# Mutating a nanobody against a TusA family sulfurtransferase

The starting design is a 119-residue nanobody set against a sulfurtransferase TusA family protein from Gammaproteobacteria. All structures and outcomes here are computed predictions, and none comes from an assay.

Target sequence: MTTPDGTPAAGIAPDFDRTLDVRAMNCPLPILRTKAEFARMQVGQVLKVVFQQAEYVRELEMFARQTGNRVVRNGPEDDHHAAWIQKA

Starting nanobody: QVQLVESGGGLVQPGGSLRLSCAASGFTLTSFNMYWVRQAPGKGPEWLSHMSIKGKNILYTDSVKGRFTISRDNAKNTLYLQMNSLKPDDTAVYYCVAENIKSTDGKYWGQGTQVTVSS

Computed backbone of the complex, before any changes:
């Protein structure tokens, strides 16, 4: 079981406040739309981003790092992937 | 219009079993991510289990792993939670939640069903 600063023990993803499906979008739209969603969010809220190719998580992690936000979880979901990004 | 109606709650002794049902209408159950969530008195919501749209991901929080099983019957458009080895700490209102991943505000909650585990 996790501590406040540790890795979550549960296999289920955290709650989220908003969802953004970018599976049908071409670069650079996924990042632009992600930025737009964060502009509407409060600190602490979580955006769930749904994307097709697993390797795109690296772009989302880079975006989070560069903007001071945090990818708190990522993983497969059916035939696609999701990442949960917390606004900091 | 999306509706979720939970049923099957009740009073059960510790060690007992219950099966909760969540009847969905206004959408096809296999088009949304589905979740079970519970809320005990005076506590925040606890997300218990997830079944993805195609059913390829079935997940549980640690506190219910091995005791609870999420399933669905697509012909009846109904989600289930089989709860075994129930403990007093499982006492809560249980909700099903549907997520439309194509919508930014596409989370829908049922009304809840009370489960009470007591001697």
């Amino acid at each position: 079981m996790t501590t406040p600063d540790g890795t979550p023990a549960a296999g289920i993803a955290p709650d989220f406040d908003r969802t953004l499906d970018v599976r049908a979008m071409n670069c650079p739209l996924p990042i632009l739309r992600t930025k737009a969603e964060f502009a509407r969010m409060q600190v602490g809220q979580v955006l769930k981003v749904v994307f097709q190719q697993a390797e795109y998580v690296r772009e989302l992690e880079m975006f989070a790092r560069q903007t001071g936000n945090r990818v708190v979880r990522n993983g497969p979901e059916d035939d696609h992937h999701a990442a949960w990004i917390q606004k900091a | 219009q999306v509706q979720l109606v939970e049923s099957g709650g009740g009073l059960v002794q510790p060690g007992g079993s219950l099966r909760l049902s969540c009847a969905a209408s206004g959408f096809t159950l296999t088009s949304f991510n589905m979740y079970w969530v519970r809320q005990a008195p005076g506590k925040g919501p606890e997300w218990l289990s997830h079944m993805s749209i195609k059913g390829k991901n079935i997940l549980y929080t640690d506190s219910v792993k091995g005791r609870f099983t999420i399933s669905r019957d697509n012909a009846k458009n109904t989600l289930y939670l089989q709860m075994n080895s129930l403990k007093p700490d499982d006492t809560a209102v249980y909700y099903c939640v549907a997520e439309n991943i194509k919508s930014t505000d596409g989370k829908y909650w049922g009304q809840g069903t009370q489960v009470t585990v007591s001697s």

Numbering runs sequentially along each chain, not by an antibody scheme. The nanobody's CDR2 grips the target's Pro76 to Asp79 and reaches Gly11 and Ile12. CDR3 lies along the target's Asp15, Phe16, Thr19, Lys48 and Val50. Each round mutates the baseline, the best design so far.

## K56N+E99V

Q: Should K56N+E99V be avoided?

A: Yes, predicted binding drops sharply. Lys56 in CDR2 forms a salt bridge with the target's Asp79, and Glu99 in CDR3 forms one with its Lys48. Neutral replacements can keep neither, which may explain why no reliable pose emerges.

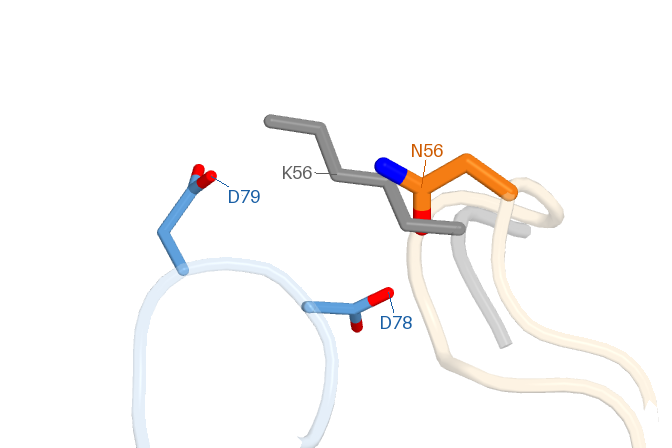
K56N overlaid on the baseline pose near the target's Asp78 and Asp79, with the old side chain gray, the new orange and target residues blue. The close-ups each come from a single predicted structure, whose polar contacts are dashed; the text goes by what most predictions agree on, which may be fewer bonds.

## S52G+N57G

Q: Does S52G+N57G make this nanobody a better binder?

A: No, a far worse one is predicted. In CDR2, Ser52 hydrogen-bonds to the target's Asp78, and Asn57 to the backbone of its Pro76 and Asp78. Glycines remove those side chains and probably loosen the loop, and the placement becomes uncertain.

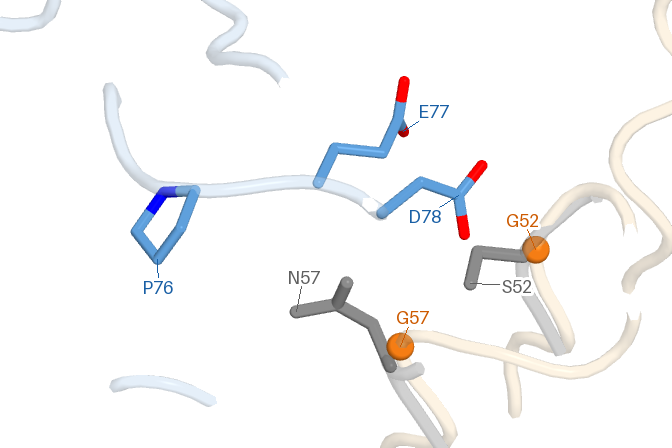
S52G+N57G beside the target's Pro76, Glu77 and Asp78.

## L59K+K107A

Q: Is binding worse or better with L59K+K107A?

A: Far worse, as modelled, with no dependable pose. Lysine brings charge where CDR2's Leu59 rests against the target's Gly11 and Ile12. Alanine cannot replace the salt bridge from CDR3's Lys107 to the target's Asp15, or its reach to Phe16.

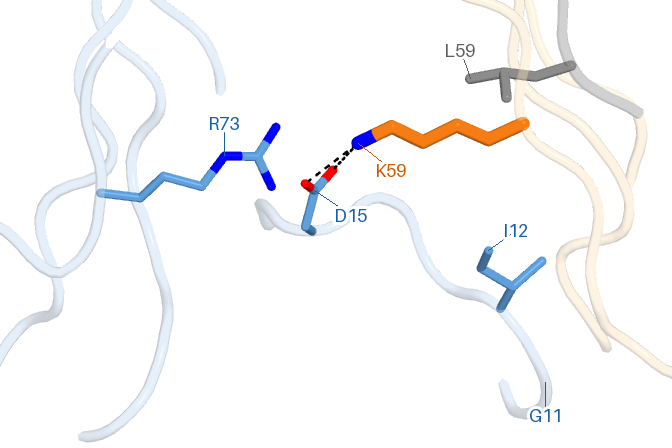
L59K near the target's Gly11, Ile12 and Asp15.

## S52A+T104V

Q: Should S52A+T104V be avoided?

A: Yes, computed binding falls steeply. Ala52 touches the target's Asp78 without serine's hydrogen bond, and Asn57 loses its bond to the target's Pro76. In CDR3, Val104 keeps threonine's backbone bond to the target's Thr19 and meets Arg18. Such added contact apparently cannot offset the polar losses.

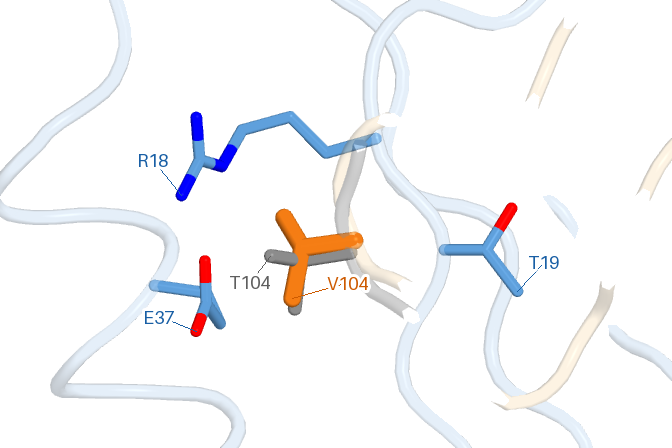
T104V beside the target's Arg18, Thr19 and Glu37.

## L59K+K107R

Q: Does L59K+K107R make a better binder?

A: No, a much worse one is expected, and its position is unresolved. Arginine preserves the charge Lys107 offers the target's Asp15, but is bulkier. Either that shape or the lysine facing the target's Ile12 could be responsible.

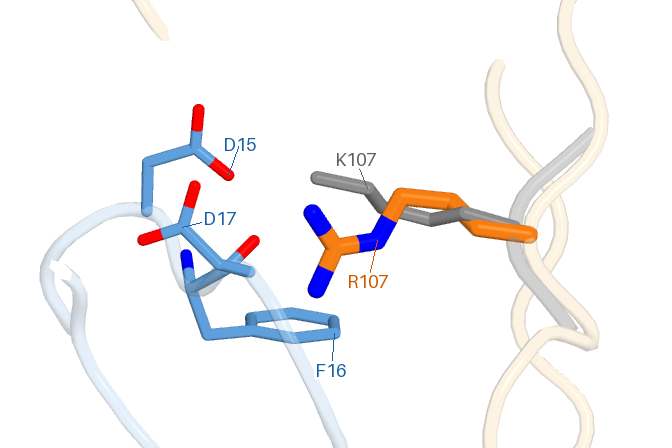
K107R overlaid on the baseline pose near the target's Asp15 and Phe16.

## Y35V+K54H

Q: Is binding worse or better with Y35V+K54H?

A: Predicted binding is far worse, with no trustworthy pose. CDR1's Tyr35 only grazes the target's Ile12, Phe16 and Lys48, though valine might leave a gap. Mostly neutral histidine is unlikely to keep the salt bridge from CDR2's Lys54 to the target's Asp79.

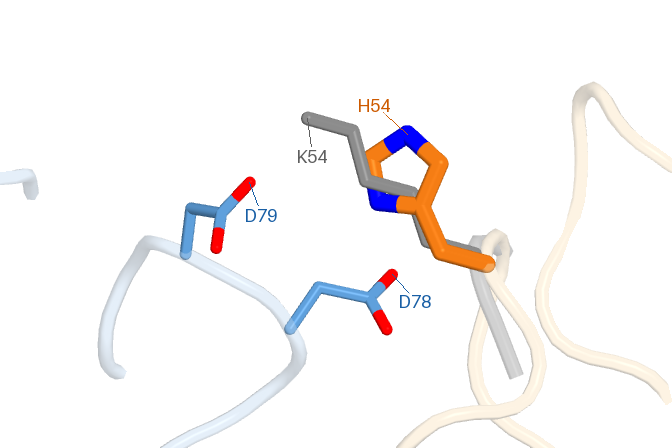
K54H overlaid on the baseline pose near the target's Asp78 and Asp79.

## N33L+L59R

Q: Should N33L+L59R be avoided?

A: Yes, modelled binding drops heavily and the complex is poorly defined. Leucine cannot make the hydrogen bond from CDR1's Asn33 to the target's Glu77. Arginine replaces Leu59 near the target's Ile12 and might be repelled by its Arg73.

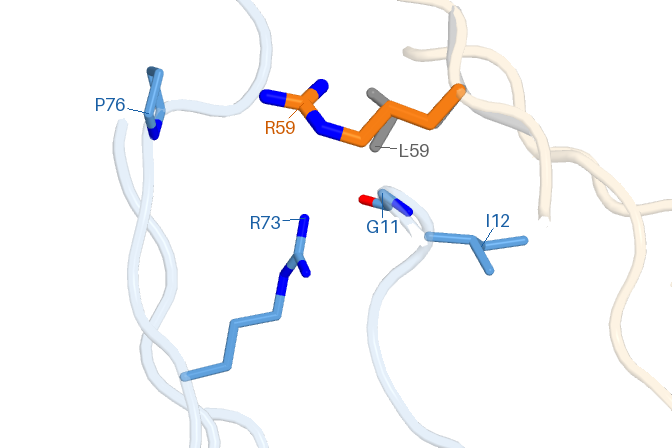
L59R overlaid on the baseline pose near the target's Gly11, Ile12 and Arg73.

## L59M+T104I

Q: Does L59M+T104I make a better binder?

A: No, a worse one is predicted. Met59 only brushes the target's Ile12 and Arg73, where leucine sits snugly against Gly11 and Ile12. Ile104 retains the backbone bond to the target's Thr19 and adds contact with Arg18 and Glu37, charged partners that may suit it poorly.

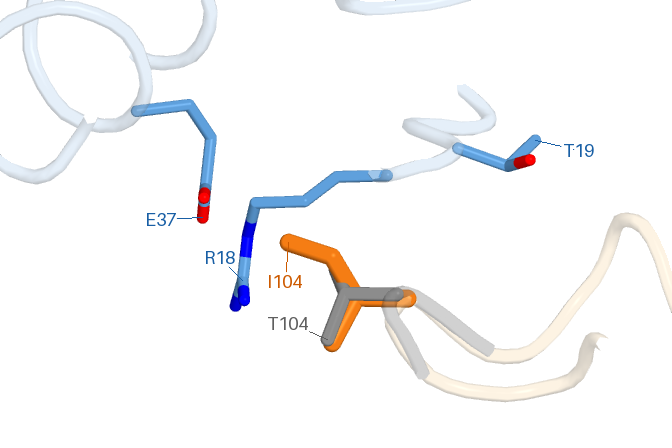
T104I beside the target's Arg18, Thr19 and Glu37.

## G55T+K102V

Q: Is binding worse or better with G55T+K102V?

A: Much worse, as computed, and no pose is convincing. CDR2's Gly55 skims the target's Asp78, and CDR3's Lys102 skims its Asp21 and Arg23. These faint contacts explain little, but the CDR2 turn may need glycine's backbone freedom.

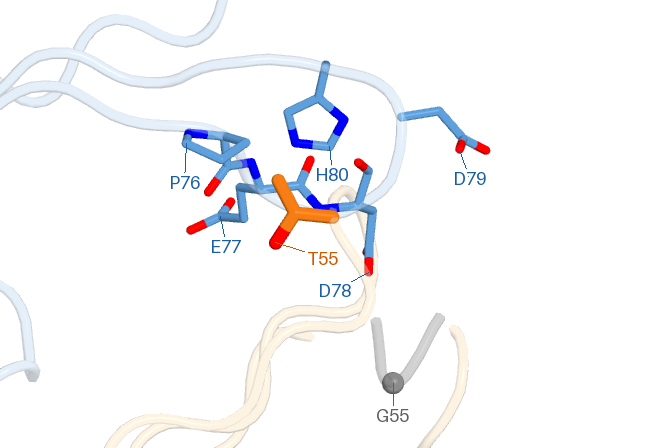
G55T overlaid on the baseline pose near the target's Pro76 to His80.

## S52I+T104V

Q: Should S52I+T104V be avoided?

A: Yes, expected binding falls sharply, without a settled pose. Isoleucine puts nonpolar bulk where Ser52 hydrogen-bonds to the target's Asp78, possibly crowding it. Valine also removes Thr104's hydroxyl near the target's Thr19, so the blame cannot be divided.

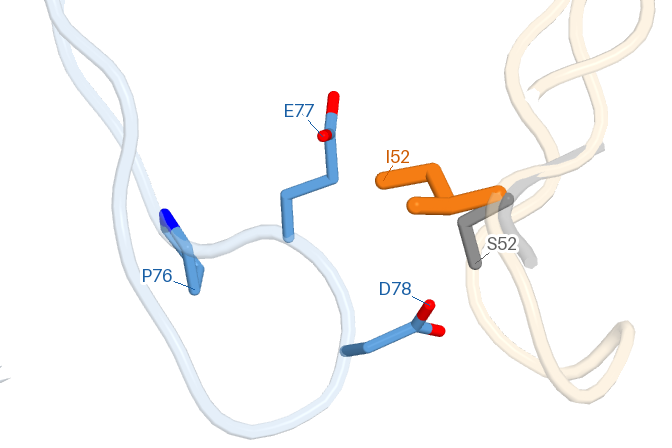
S52I overlaid on the baseline pose near the target's Pro76, Glu77 and Asp78.

## I53H+N57Y

Q: Does I53H+N57Y make a better binder?

A: No, a far worse one is predicted. His53 keeps isoleucine's backbone bond to the target's Asp78. Tyr57 lies against the target's Pro76 and Glu77 but lacks asparagine's hydrogen bonds, and Lys56 loses packing with the target's Asp79. New backbone bonds from framework Trp47 to the target's Ala10 and Ile12 seem insufficient compensation.

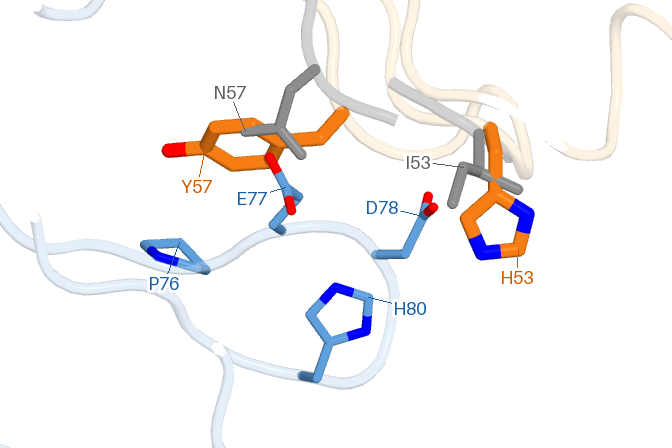
I53H+N57Y beside the target's Pro76, Glu77, Asp78 and His80.

## G55I+K107D

Q: Is binding worse or better with G55I+K107D?

A: Far worse in the prediction, with no credible placement. Aspartate replaces Lys107's salt bridge with a like charge facing the target's Asp15. Isoleucine may also strain the turn at Gly55, beside the target's Asp78.

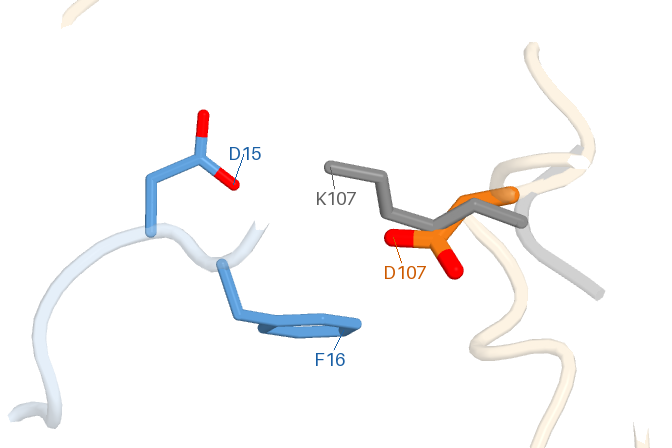
K107D overlaid on the baseline pose near the target's Asp15 and Phe16.

## L59D+D105Y

Q: Should L59D+D105Y be avoided?

A: No, it boosts predicted binding and becomes the baseline. CDR3's Asp105 hardly reaches the target's Arg18, whereas Tyr105 both lies against it and hydrogen-bonds to it, and Thr104 now meets that arginine too. Asp59 touches the target's Gly11 and Ile12 less than leucine does. The aromatic contact is a plausible source of the gain, though neither mutation is tested alone.

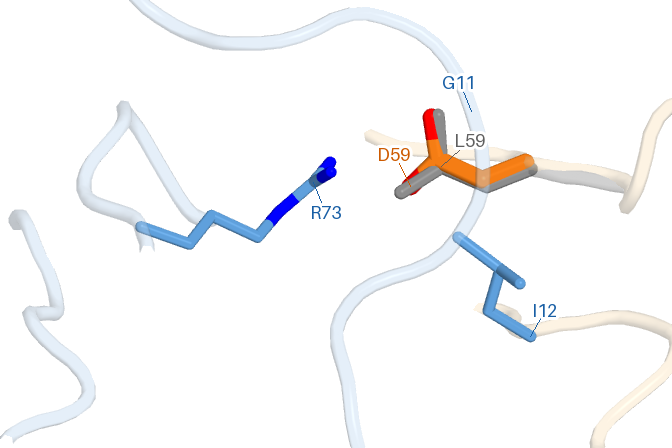
L59D near the target's Gly11, Ile12 and Arg73.

## K54R+G55K

Q: Does K54R+G55K make a better binder?

A: No, the model gives a far worse one and cannot place it reliably. Arginine keeps the charge that pairs Lys54 with the target's Asp79, and Lys55 adds more near its Asp78. Matching charge seems insufficient, perhaps because losing glycine distorts the turn.

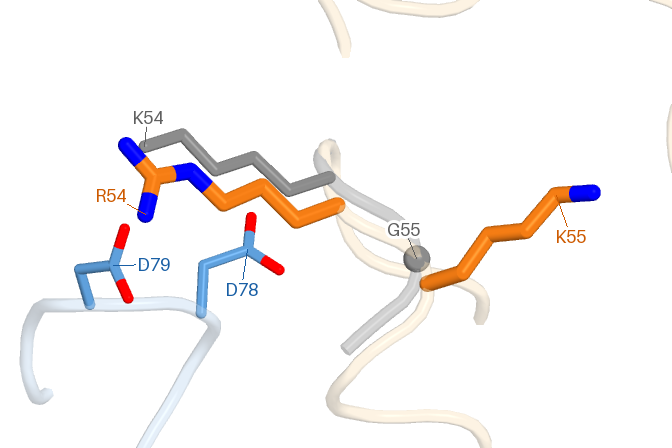
K54R+G55K overlaid on the baseline pose near the target's Asp78 and Asp79.

## I101R+Y105E

Q: Is binding worse or better with I101R+Y105E?

A: Much worse, as predicted, with the pose in doubt. Arginine puts charge where CDR3's Ile101 meets the target's hydrophobic Val50. Glutamate could pair with the target's Arg18 but gives up Tyr105's ring. Both probably sacrifice useful packing.

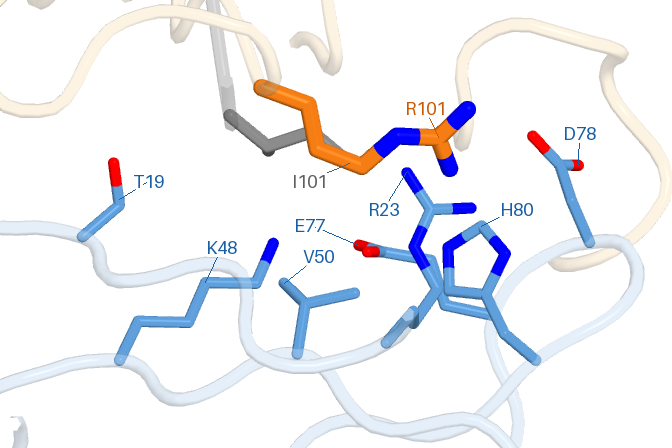
I101R near the target's Thr19, Lys48 and Val50.

## G55R+K102L

Q: Should G55R+K102L be avoided?

A: Yes, computed binding plunges and no clear pose remains. Leucine removes Lys102's charge near the target's Asp21 and Arg23, while arginine displaces Gly55 near its Asp78. The original contacts are slight, so altered loop shape is only a guess.

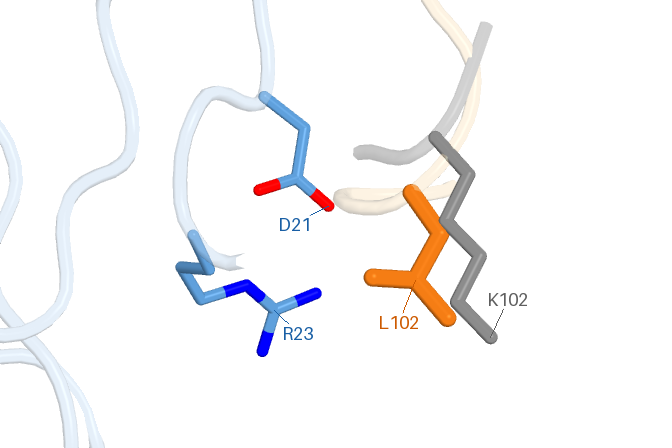
K102L overlaid on the baseline pose near the target's Asp21 and Arg23.

## I101G+T104N

Q: Does I101G+T104N make a better binder?

A: No, a much worse one is expected. Gly101 retains only a trace of isoleucine's contact with the target's Val50. Asn104 loses threonine's packing with the target's Arg18 and backbone bond to Thr19. The nanobody shifts and forms hydrogen bonds elsewhere, but these apparently cannot replace the CDR3 anchors.

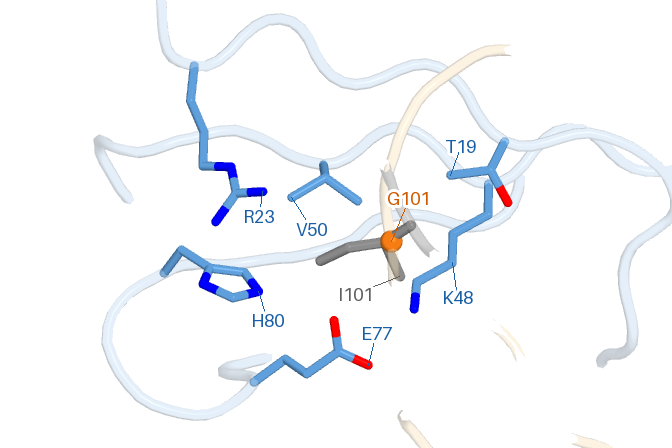
I101G near the target's Thr19, Arg23 and Val50.

## E99F+K107D

Q: Is binding worse or better with E99F+K107D?

A: Far worse, as modelled, and the arrangement is uncertain. Phenylalanine removes Glu99's like charge near the target's Glu77, but also its salt bridge to Lys48. Asp107 reverses the charge facing the target's Asp15. The lost pairings probably outweigh any relief.

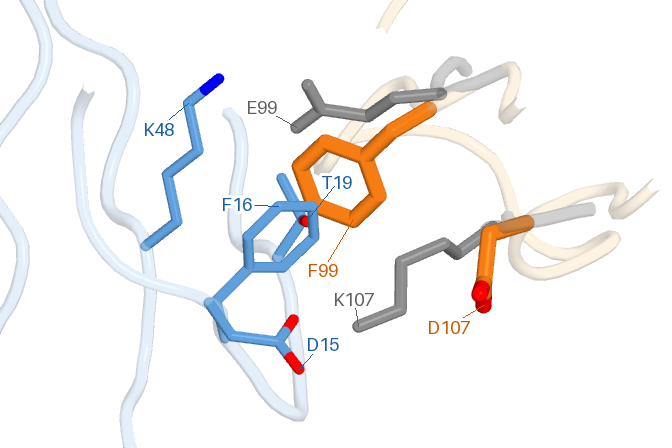
E99F+K107D overlaid on the baseline pose near the target's Asp15, Phe16 and Lys48.

## H50W+Y105F

Q: Should H50W+Y105F be avoided?

A: No, predicted binding improves, and both mutations enter the baseline. In CDR2, Trp50 meets the target's Ile12 and Glu77 as histidine does, perhaps filling the space better. Phe105 stays against the target's Arg18 without tyrosine's hydrogen bond, suggesting that bond is dispensable. Neither mutation can be credited alone.

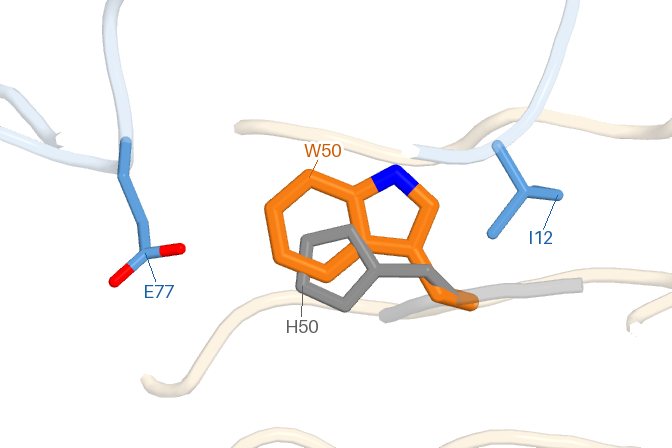
H50W beside the target's Ile12 and Glu77.

## What this target wants

The best design carries H50W+L59D+D105F. It is predicted to bind far better than the start, with a confidently modelled interface.

Final nanobody: QVQLVESGGGLVQPGGSLRLSCAASGFTLTSFNMYWVRQAPGKGPEWLSWMSIKGKNIDYTDSVKGRFTISRDNAKNTLYLQMNSLKPDDTAVYYCVAENIKSTFGKYWGQGTQVTVSS

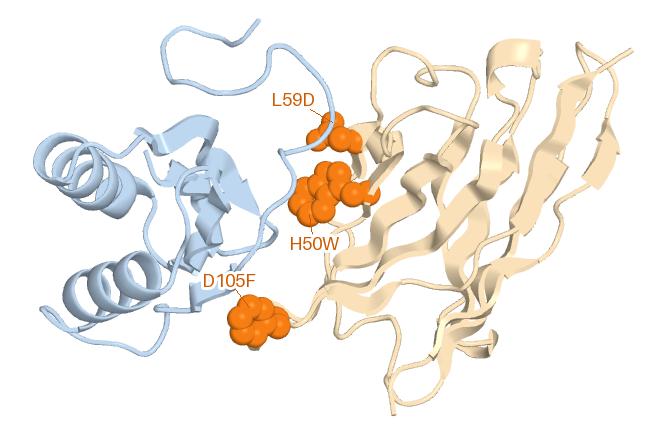
The final complex, with the target pale blue, the nanobody pale orange and side chains that differ from the start as orange spheres.

Since mutations come in pairs, preferences at single positions are inferences. Around the target's Pro76 to Asp79, the predictions favor compact hydrogen-bonding side chains at binder positions 33, 52 and 57, and lysines at 54 and 56 with glycine between them. In CDR3, they favor Glu99 opposite the target's Lys48, Lys107 opposite its Asp15, hydrophobic Ile101 against its Val50, and Thr104 with a backbone bond to its Thr19.

The gains come with an aromatic ring at binder position 105 against the target's Arg18, tryptophan at 50 against its Ile12 and Glu77, and aspartate at 59 beside its Gly11. The predictions argue against positive charge at 59, replacing Gly55, breaking the salt bridges, or trading CDR2's hydrogen bonds for nonpolar contact.